Minibinder variants against Syntrophus aciditrophicus dUTPase

The target is deoxyuridine 5'-triphosphate nucleotidohydrolase (dUTPase) from Syntrophus aciditrophicus, and the binder is a helical minibinder of 89 residues.

Target sequence: MTGIRISVQTLPHFEGLSLPRYMSEHAAGMDICAAVADEVVILPGERALIPTGIAIALPEGFEAQIRPRSGLALKHGVTLVNAPGTIDADYRGEIGVLLINHGNDPFVVARGSRVAQMVIAPVCRVAWSESGSLETTTRGDGGFGHTDES

Starting binder: MSQRERLKREALAIAVAVMAEISEAAEREELDSDEAKRIVRAGMREAIALRQEFRRRLRSLEGEEAERAFRRYKRRQRRALRRYRRLLQ

Predicted starting complex, target first:
């Protein structure tokens, strides 16, 4: 099994929780749990920053993406304000999950509940090559539903 | 389960139920105006604020004093619910 080594630091409010883990052999992401001391209630239309109690040190050339859990989105209308949340390789602060409630009911975040998923991904750096024109494609400049005119 | 933990759990359940009943009251009357939405949101915020106030008091209370504070909390939640239902009629 091939993977990368990432240092993780746990904070005091993490006590008793489990580190993120892959839920299956082929899962692309790890579930991240809420490290709240007491339940947090997110009202319809509101957002809350949920602590995770962990910080990580990504190796150079990698990022961590914080992504919504599809079950929360489908069942409760709960997602992330800034999906995907990007964690740069030099960030050492606590990982936070910025949840938003697009549903019609209050949503309760309990300690240890799975609030997001984290995906580790390599990053590329761009080097621009400025051009006076671009080669034509079938899509061309027809973004944003170029097959339909409303 | 400790008295404090039980009361915290019950207080949350009551607040959630009150918020749901306020939302259902607006739906039952088929109200979807901006004013109705503001009233529902205000009611939900009050239910949460009452719970937070009770939680703060609970930190320094035990035994019968904690039970009395909880009964007062329940009464305040019921009063708030009646008030917001009236506003949504």
């Amino acid at each position: 099994m091939t993977g990368i080594r990432i240092s993780v630091q746990t904070l005091p409010h993490f006590e008793g929780l489990s580190l993120p883990r892959y839920m299956s052999e082929h899962a692309a992401g790890m579930d991240i749990c809420a490290a709240v001391a007491d339940e947090v209630v997110i009202l319809p239309g509101e957002r809350a920053l949920i602590p995770t109690g962990i910080a990580i040190a990504l190796p150079e050339g990698f990022e961590a993406q914080i992504r919504p859990r599809s079950g929360l989105a489908l069942k409760h209308g709960v997602t992330l304000v800034n999906a995907p949340g990007t964690i740069d390789a030099d960030y050492r602060g606590e990982i936070g999950v910025l949840l938003i409630n697009h549903g019609n009911d209050p949503f309760v975040v309990a300690r240890g509940s799975r609030v997001a998923q984290m995906v580790i991904a390599p990053v590329c750096r761009v080097a621009w090559s400025e051009s006076g024109s671009l080669e034509t494609t079938t899509r061309g400049d027809g973004g944003f539903g170029h097959t339909d005119e409303s | 389960m400790s008295q404090r933990e039980r009361l915290k759990r019950e207080a949350l359940a009551i607040a959630v139920a009150v918020m749901a009943e306020i939302s259902e009251a607006a739906e039952r009357e088929e109200l979807d105006s901006d004013e109705a939405k503001r009233i529902v949101r205000a009611g939900m915020r009050e239910a949460i604020a009452l719970r937070q106030e009770f939680r703060r008091r609970l930190r320094s209370l035990e035994g019968e004093e904690a039970e009395r504070a909880f009964r007062r909390y329940k009464r305040r939640q019921r009063r708030a619910l009646r008030r917001y239902r009236r506003l949504l009629q």

The site combines target strand residues V41, E46 and V108 with loop residues D38, E39, L43, P44, N104 and P106, a mix of mostly acidic and nonpolar side chains. All structures and binding outcomes here are computed, and none is measured. Each mutant is compared with the baseline, meaning the best design so far, which at first is the starting binder. Mutations are always in the binder.

1. L12K, in helix 1, gives weaker predicted binding than the baseline. L12 rests against target E39 and V108, whereas the lysine mutant cannot be placed on the target with confidence. A lysine could in principle pair with E39, but the result suggests that this position needs nonpolar packing more than charge. L12 stays.

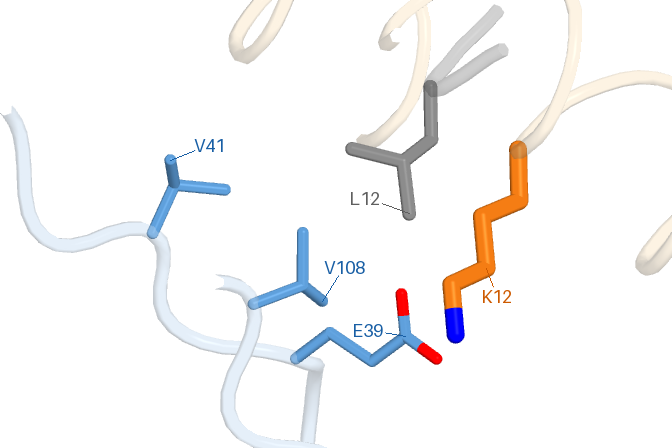
L12K with target E39, V41 and V108, showing the old side chain in gray, the new one in orange and target residues in blue. Only one of the repeated predictions is pictured each time, with dashes for its possible hydrogen bonds; the discussion ignores those that don't recur across predictions.

2. For V16L, in helix 1, the computed outcome against the baseline is a gain in binding. V16 only grazes target V108, while leucine packs against it. The extra carbon probably supplies the reach for a proper hydrophobic contact with this strand residue. V16L is carried forward.

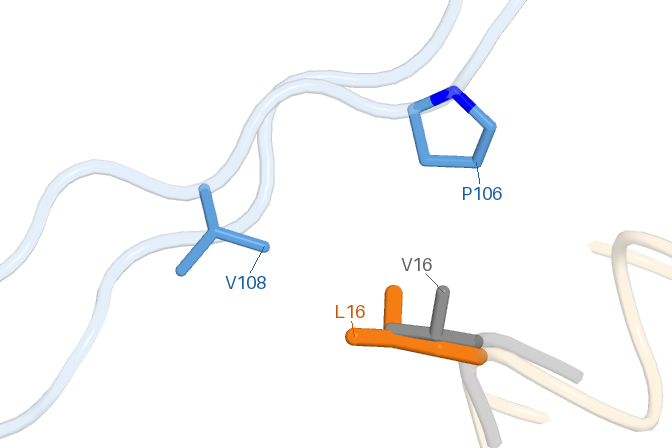
V16L beside target P106 and V108.

3. When R45K is introduced into helix 2, predicted binding holds about steady. Lysine keeps the salt bridge that arginine makes with target E46, so either positive side chain seems adequate. Elsewhere, binder R41 gains packing on target E46 and binder R51 a hydrogen bond to the target E39 backbone, while binder M44 loses target P106. These shifts bring no clear net benefit, and R45 stays.

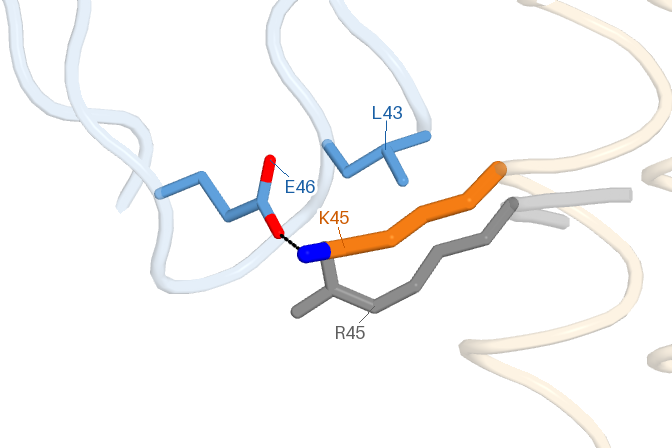
R45K with target L43 and E46.

4. As for M44W, in helix 2, modelled binding is essentially unaffected. In this baseline M44 lies against target L43 and P106, and tryptophan keeps both while adding target P44. The large ring is tolerated, but its wider contact brings no evident advantage. The baseline keeps M44.

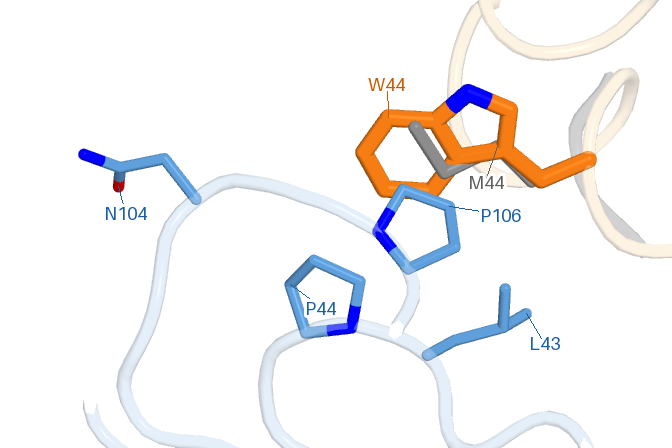
M44W among target L43, P44, N104 and P106.

5. With R55L, in helix 2, the binder's predicted hold on the target tightens greatly. R55 both packs against target D38 and forms a salt bridge with it. Leucine keeps only the packing, and binder R51 gains a hydrogen bond to the backbone of target E39. The salt bridge is evidently dispensable. Leucine may offer the same packing with less flexibility, and removing a positive charge one turn from R51 may help that arginine settle. R55L joins V16L in the baseline.

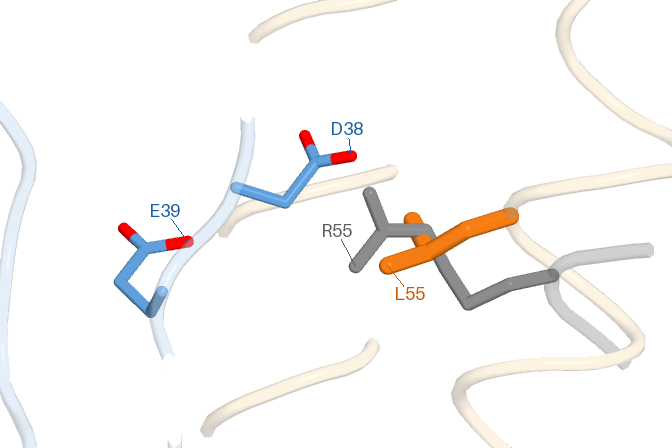
R55L next to target D38 and E39.

6. Predicted binding by R51N, in helix 2, trails the baseline by a wide margin. R51 holds target E39 through a backbone hydrogen bond and a salt bridge, while the short, neutral asparagine makes no lasting target contact. New contacts from binder L12 to target V108 and from binder R59 to target D38 do not compensate. Reach and charge both appear useful here, and R51 stays.

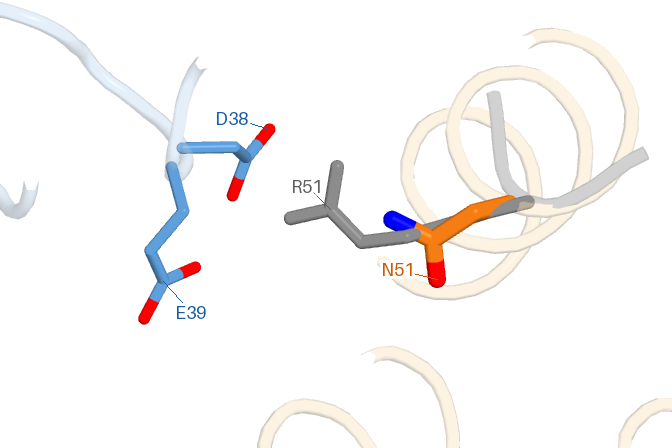
R51N with target D38 and E39.

7. The L55T mutant is computed to bind more weakly than the baseline. Leucine sits against target D38, which threonine hardly reaches. Threonine is also branched at its beta carbon and less suited to a helix, so both poorer packing and a less stable helix may contribute. L55 is retained.

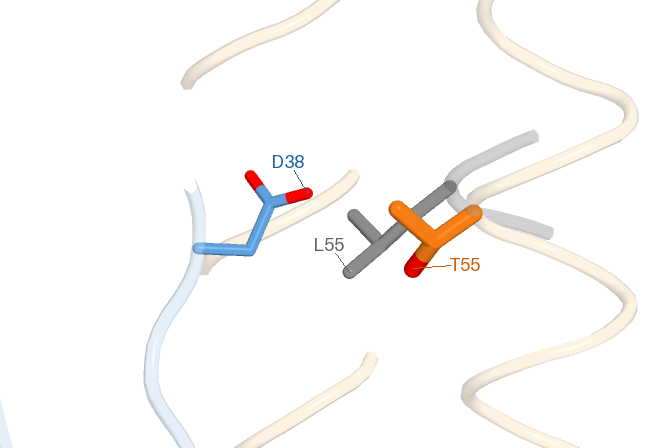
L55T beside target D38.

8. For L16M, the predicted outcome relative to the baseline is a wash. Methionine preserves leucine's contact with target V108 and extends to target P106. Either medium-sized nonpolar side chain seems able to fill this space, with no clear reward for the added contact. The baseline keeps L16.

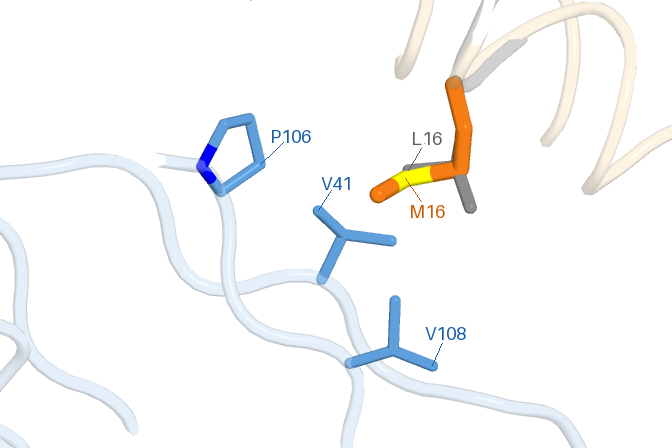
L16M with target V41, P106 and V108.

9. When R51L is introduced, modelled binding declines. The hydrogen bond and salt bridge to target E39 disappear, and leucine merely brushes target V41. Binder L12 trades its contact with target E39 for V108, and binder R59 forms a salt bridge with target D38. As with asparagine, the likely cost is the lost grip on E39, which a nonpolar side chain cannot reproduce. R51 stays.

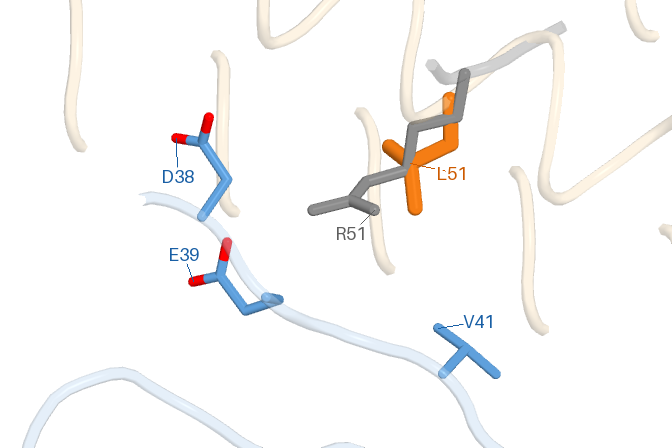
R51L near target D38, E39 and V41.

10. In the case of L12K, now on the V16L/R55L background, predicted binding suffers badly. L12 lies against target E39 in this baseline, and the lysine mutant again yields no reliable bound arrangement, so its contacts cannot be read. The gains at binder positions 16 and 55 do not make a charge acceptable here, and L12 stays.

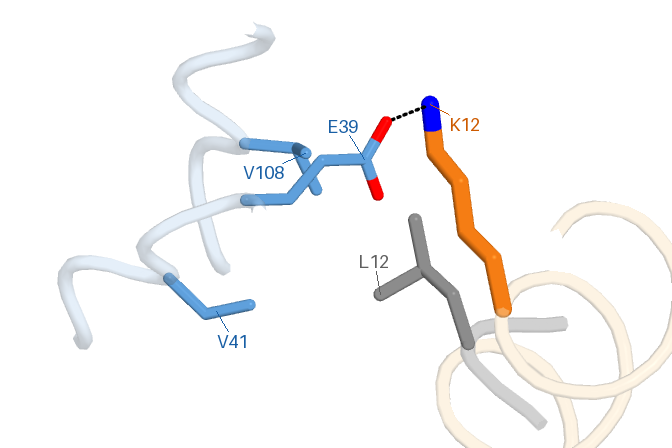
L12K with target E39, V41 and V108.

11. With I48S, in helix 2, the computed hold on the target tightens. I48 packs against target V41 and L43, whereas serine only skims L43. Around it, binder M19 and R45 gain packing on target L43 and binder M44 gains target P44, although binder R41 loses its salt bridge to target E46. The smaller residue may let its neighbors sit closer to the target, which would explain a gain despite less direct contact. The baseline becomes V16L/I48S/R55L.

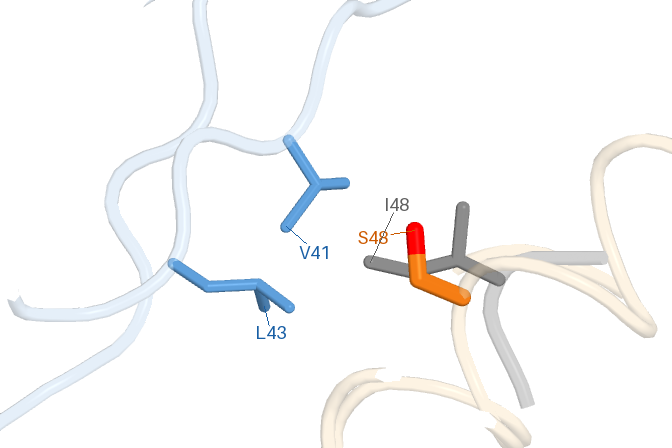
I48S beside target V41 and L43.

12. Predicted binding by R45P falls behind the baseline. Proline keeps the packing against target L43 but gives up arginine's salt bridge to target E46. It also lacks a backbone amide hydrogen and may distort helix 2. The earlier tolerance of lysine fits a role for charge, but this mutant cannot separate the two effects. R45 is retained.

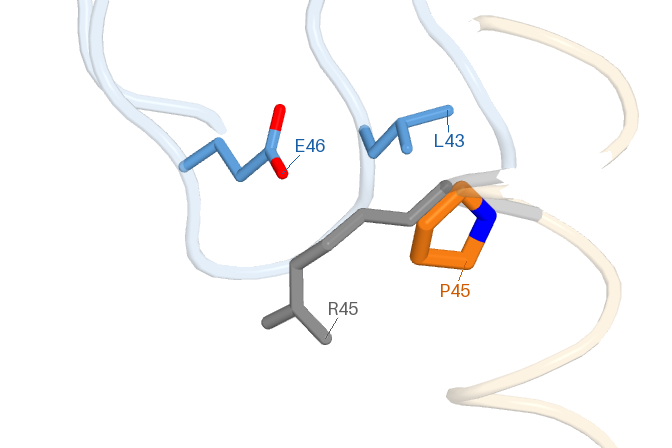
R45P with target L43 and E46.

13. The L12V mutant has far weaker modelled binding than the baseline. Leucine's packing on target E39 gives way to glancing contact with target E39 and V41, and a new contact between binder L16 and target P106 does not make up for it. Nonpolar character alone seems insufficient, as valine is probably too short. L12 stays.

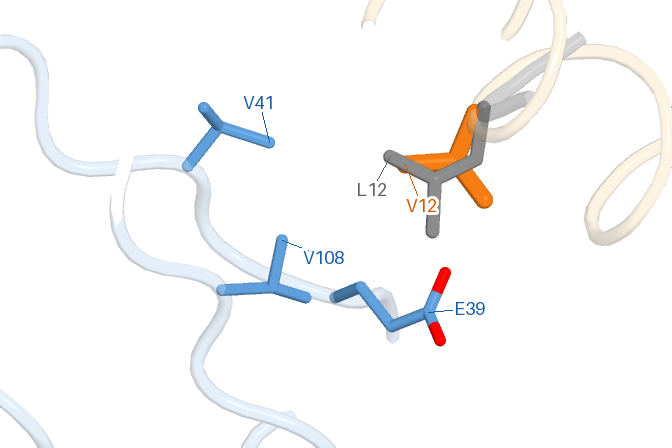
L12V among target E39, V41 and V108.

14. For M44W on the present baseline, the predicted outcome is a loss. M44 now touches target L43, P44 and P106, while tryptophan keeps L43 and P44 but misses P106. The same mutation is neutral before R55L and I48S enter, which suggests that the adjusted interface suits a flexible methionine better than a rigid ring. M44 stays.

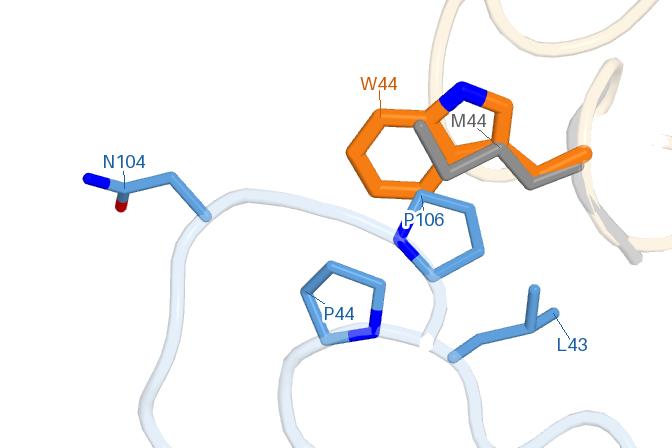
M44W with target L43, P44, N104 and P106.

15. When L16W is introduced, computed binding declines sharply. Tryptophan keeps the contact with target V108 and adds P106, and binder S48 now packs against target L43. The contacts do not explain the loss, since methionine reaches the same target residues at no cost. The ring may simply be too bulky to fit without strain. L16 is retained.

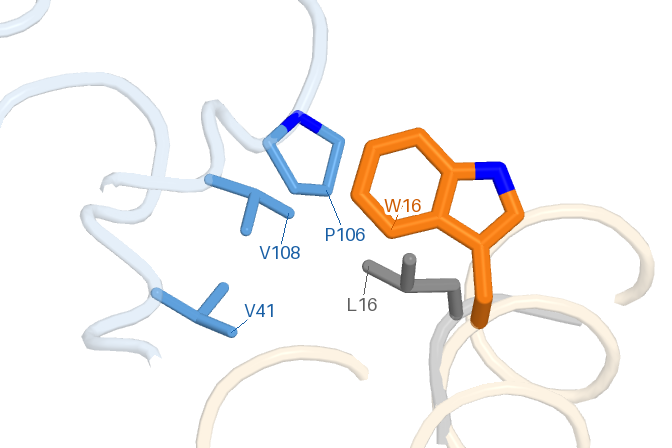
L16W near target V41, P106 and V108.

16. As for L12G, predicted binding suffers severely. Removing the side chain removes the packing on target E39 and leaves no persistent target contact at this position. Glycine may also loosen helix 1. Together with lysine and valine, this points to a need for both the length and the nonpolar character of L12, which stays.

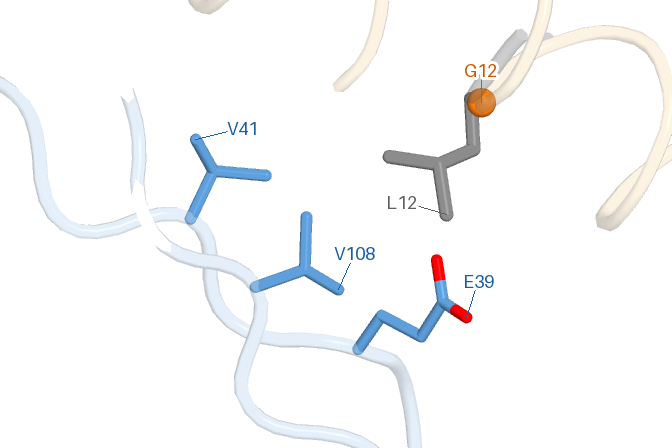
L12G with target E39, V41 and V108.

17. With M19Q, in helix 1, the modelled hold on the target loosens. M19 spans target L43 and P106, while glutamine keeps only P106. The side chains are similar in length, so the likely problem is a polar amide facing a hydrophobic patch. The baseline keeps M19.

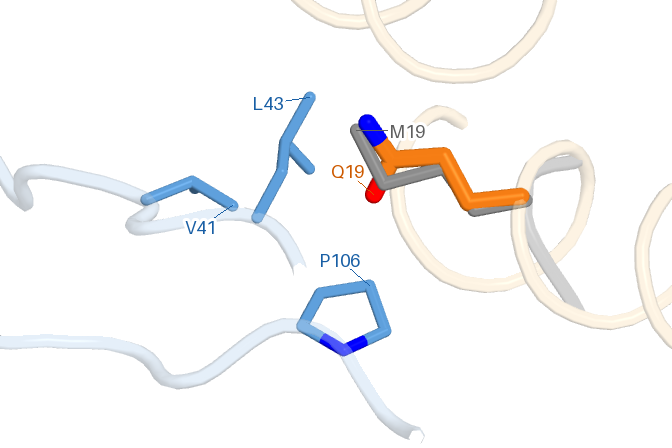
M19Q beside target V41, L43 and P106.

18. Predicted binding by M19Y lags far behind the baseline. Tyrosine retains target L43 and P106 and adds V41, but binder M44 loses target P44 and P106, and binder R45 loses its packing on target L43. The ring seems to make its own contacts at the expense of helix 2, perhaps by wedging it away from the surface. M19 stays.

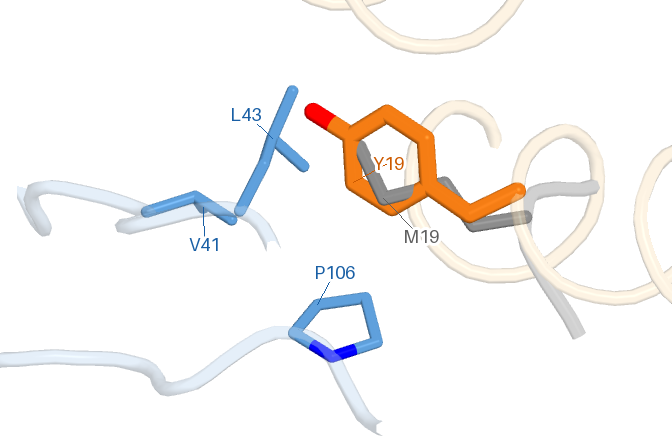
M19Y with target V41, L43 and P106.

19. The K8Y mutant, altered in helix 1, is predicted to bind far more weakly than the baseline. K8 lies along target D38 and forms a salt bridge with it, whereas tyrosine scarcely contacts it. A flexible, positive side chain appears to suit this acidic loop residue much better than a neutral ring. K8 is retained.

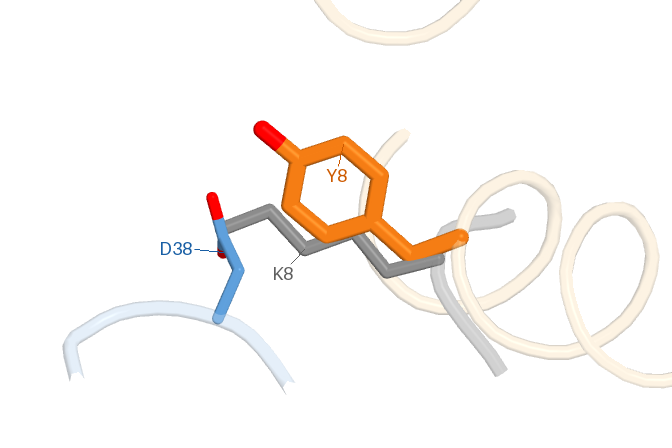
K8Y next to target D38.

The best design overall is V16L/I48S/R55L. Its predicted binding is far better than that of the starting binder, and its interface is modelled with confidence.

Final binder: MSQRERLKREALAIALAVMAEISEAAEREELDSDEAKRIVRAGMREASALRQEFLRRLRSLEGEEAERAFRRYKRRQRRALRRYRRLLQ

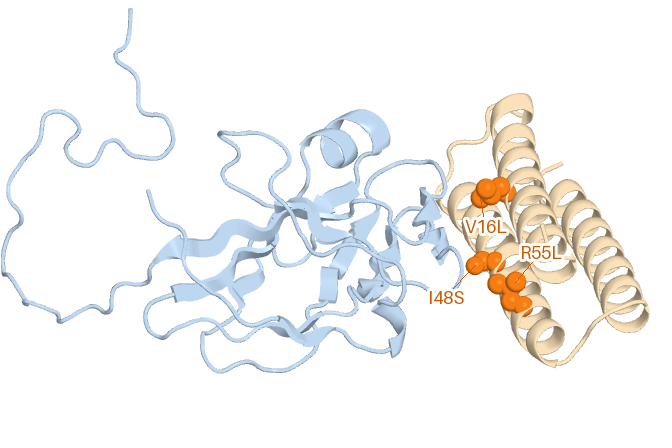
The whole final complex, with the target in pale blue, the binder in pale orange and the side chains changed by V16L/I48S/R55L as orange spheres.

The predictions favor a binder that meets this target's acidic residues with long, positive side chains at particular positions. Binder K8 pairs with target D38, binder R51 holds both the side chain and backbone of target E39, and binder R45 pairs with target E46, where lysine also serves on an earlier baseline. Not every possible salt bridge is worth having, since leucine at binder position 55 does better against target D38 than either arginine or threonine.

For packing, the predictions favor medium-sized nonpolar side chains on the binder: leucine at 12 against target E39, leucine or methionine at 16 against target V108, and methionines at 19 and 44 over target L43 and P106, with the latter also covering target P44. At binder position 48, serine is preferred to isoleucine, apparently because it leaves room for its neighbors.

The binder changes to avoid, by the same predictions, are shortening or charging position 12, making position 19 polar, replacing the positive side chains at 8 and 51, and putting proline at 45. Large aromatic rings are strongly disfavored at 16 and 19 and at best neutral at 44, even when they touch more of the target.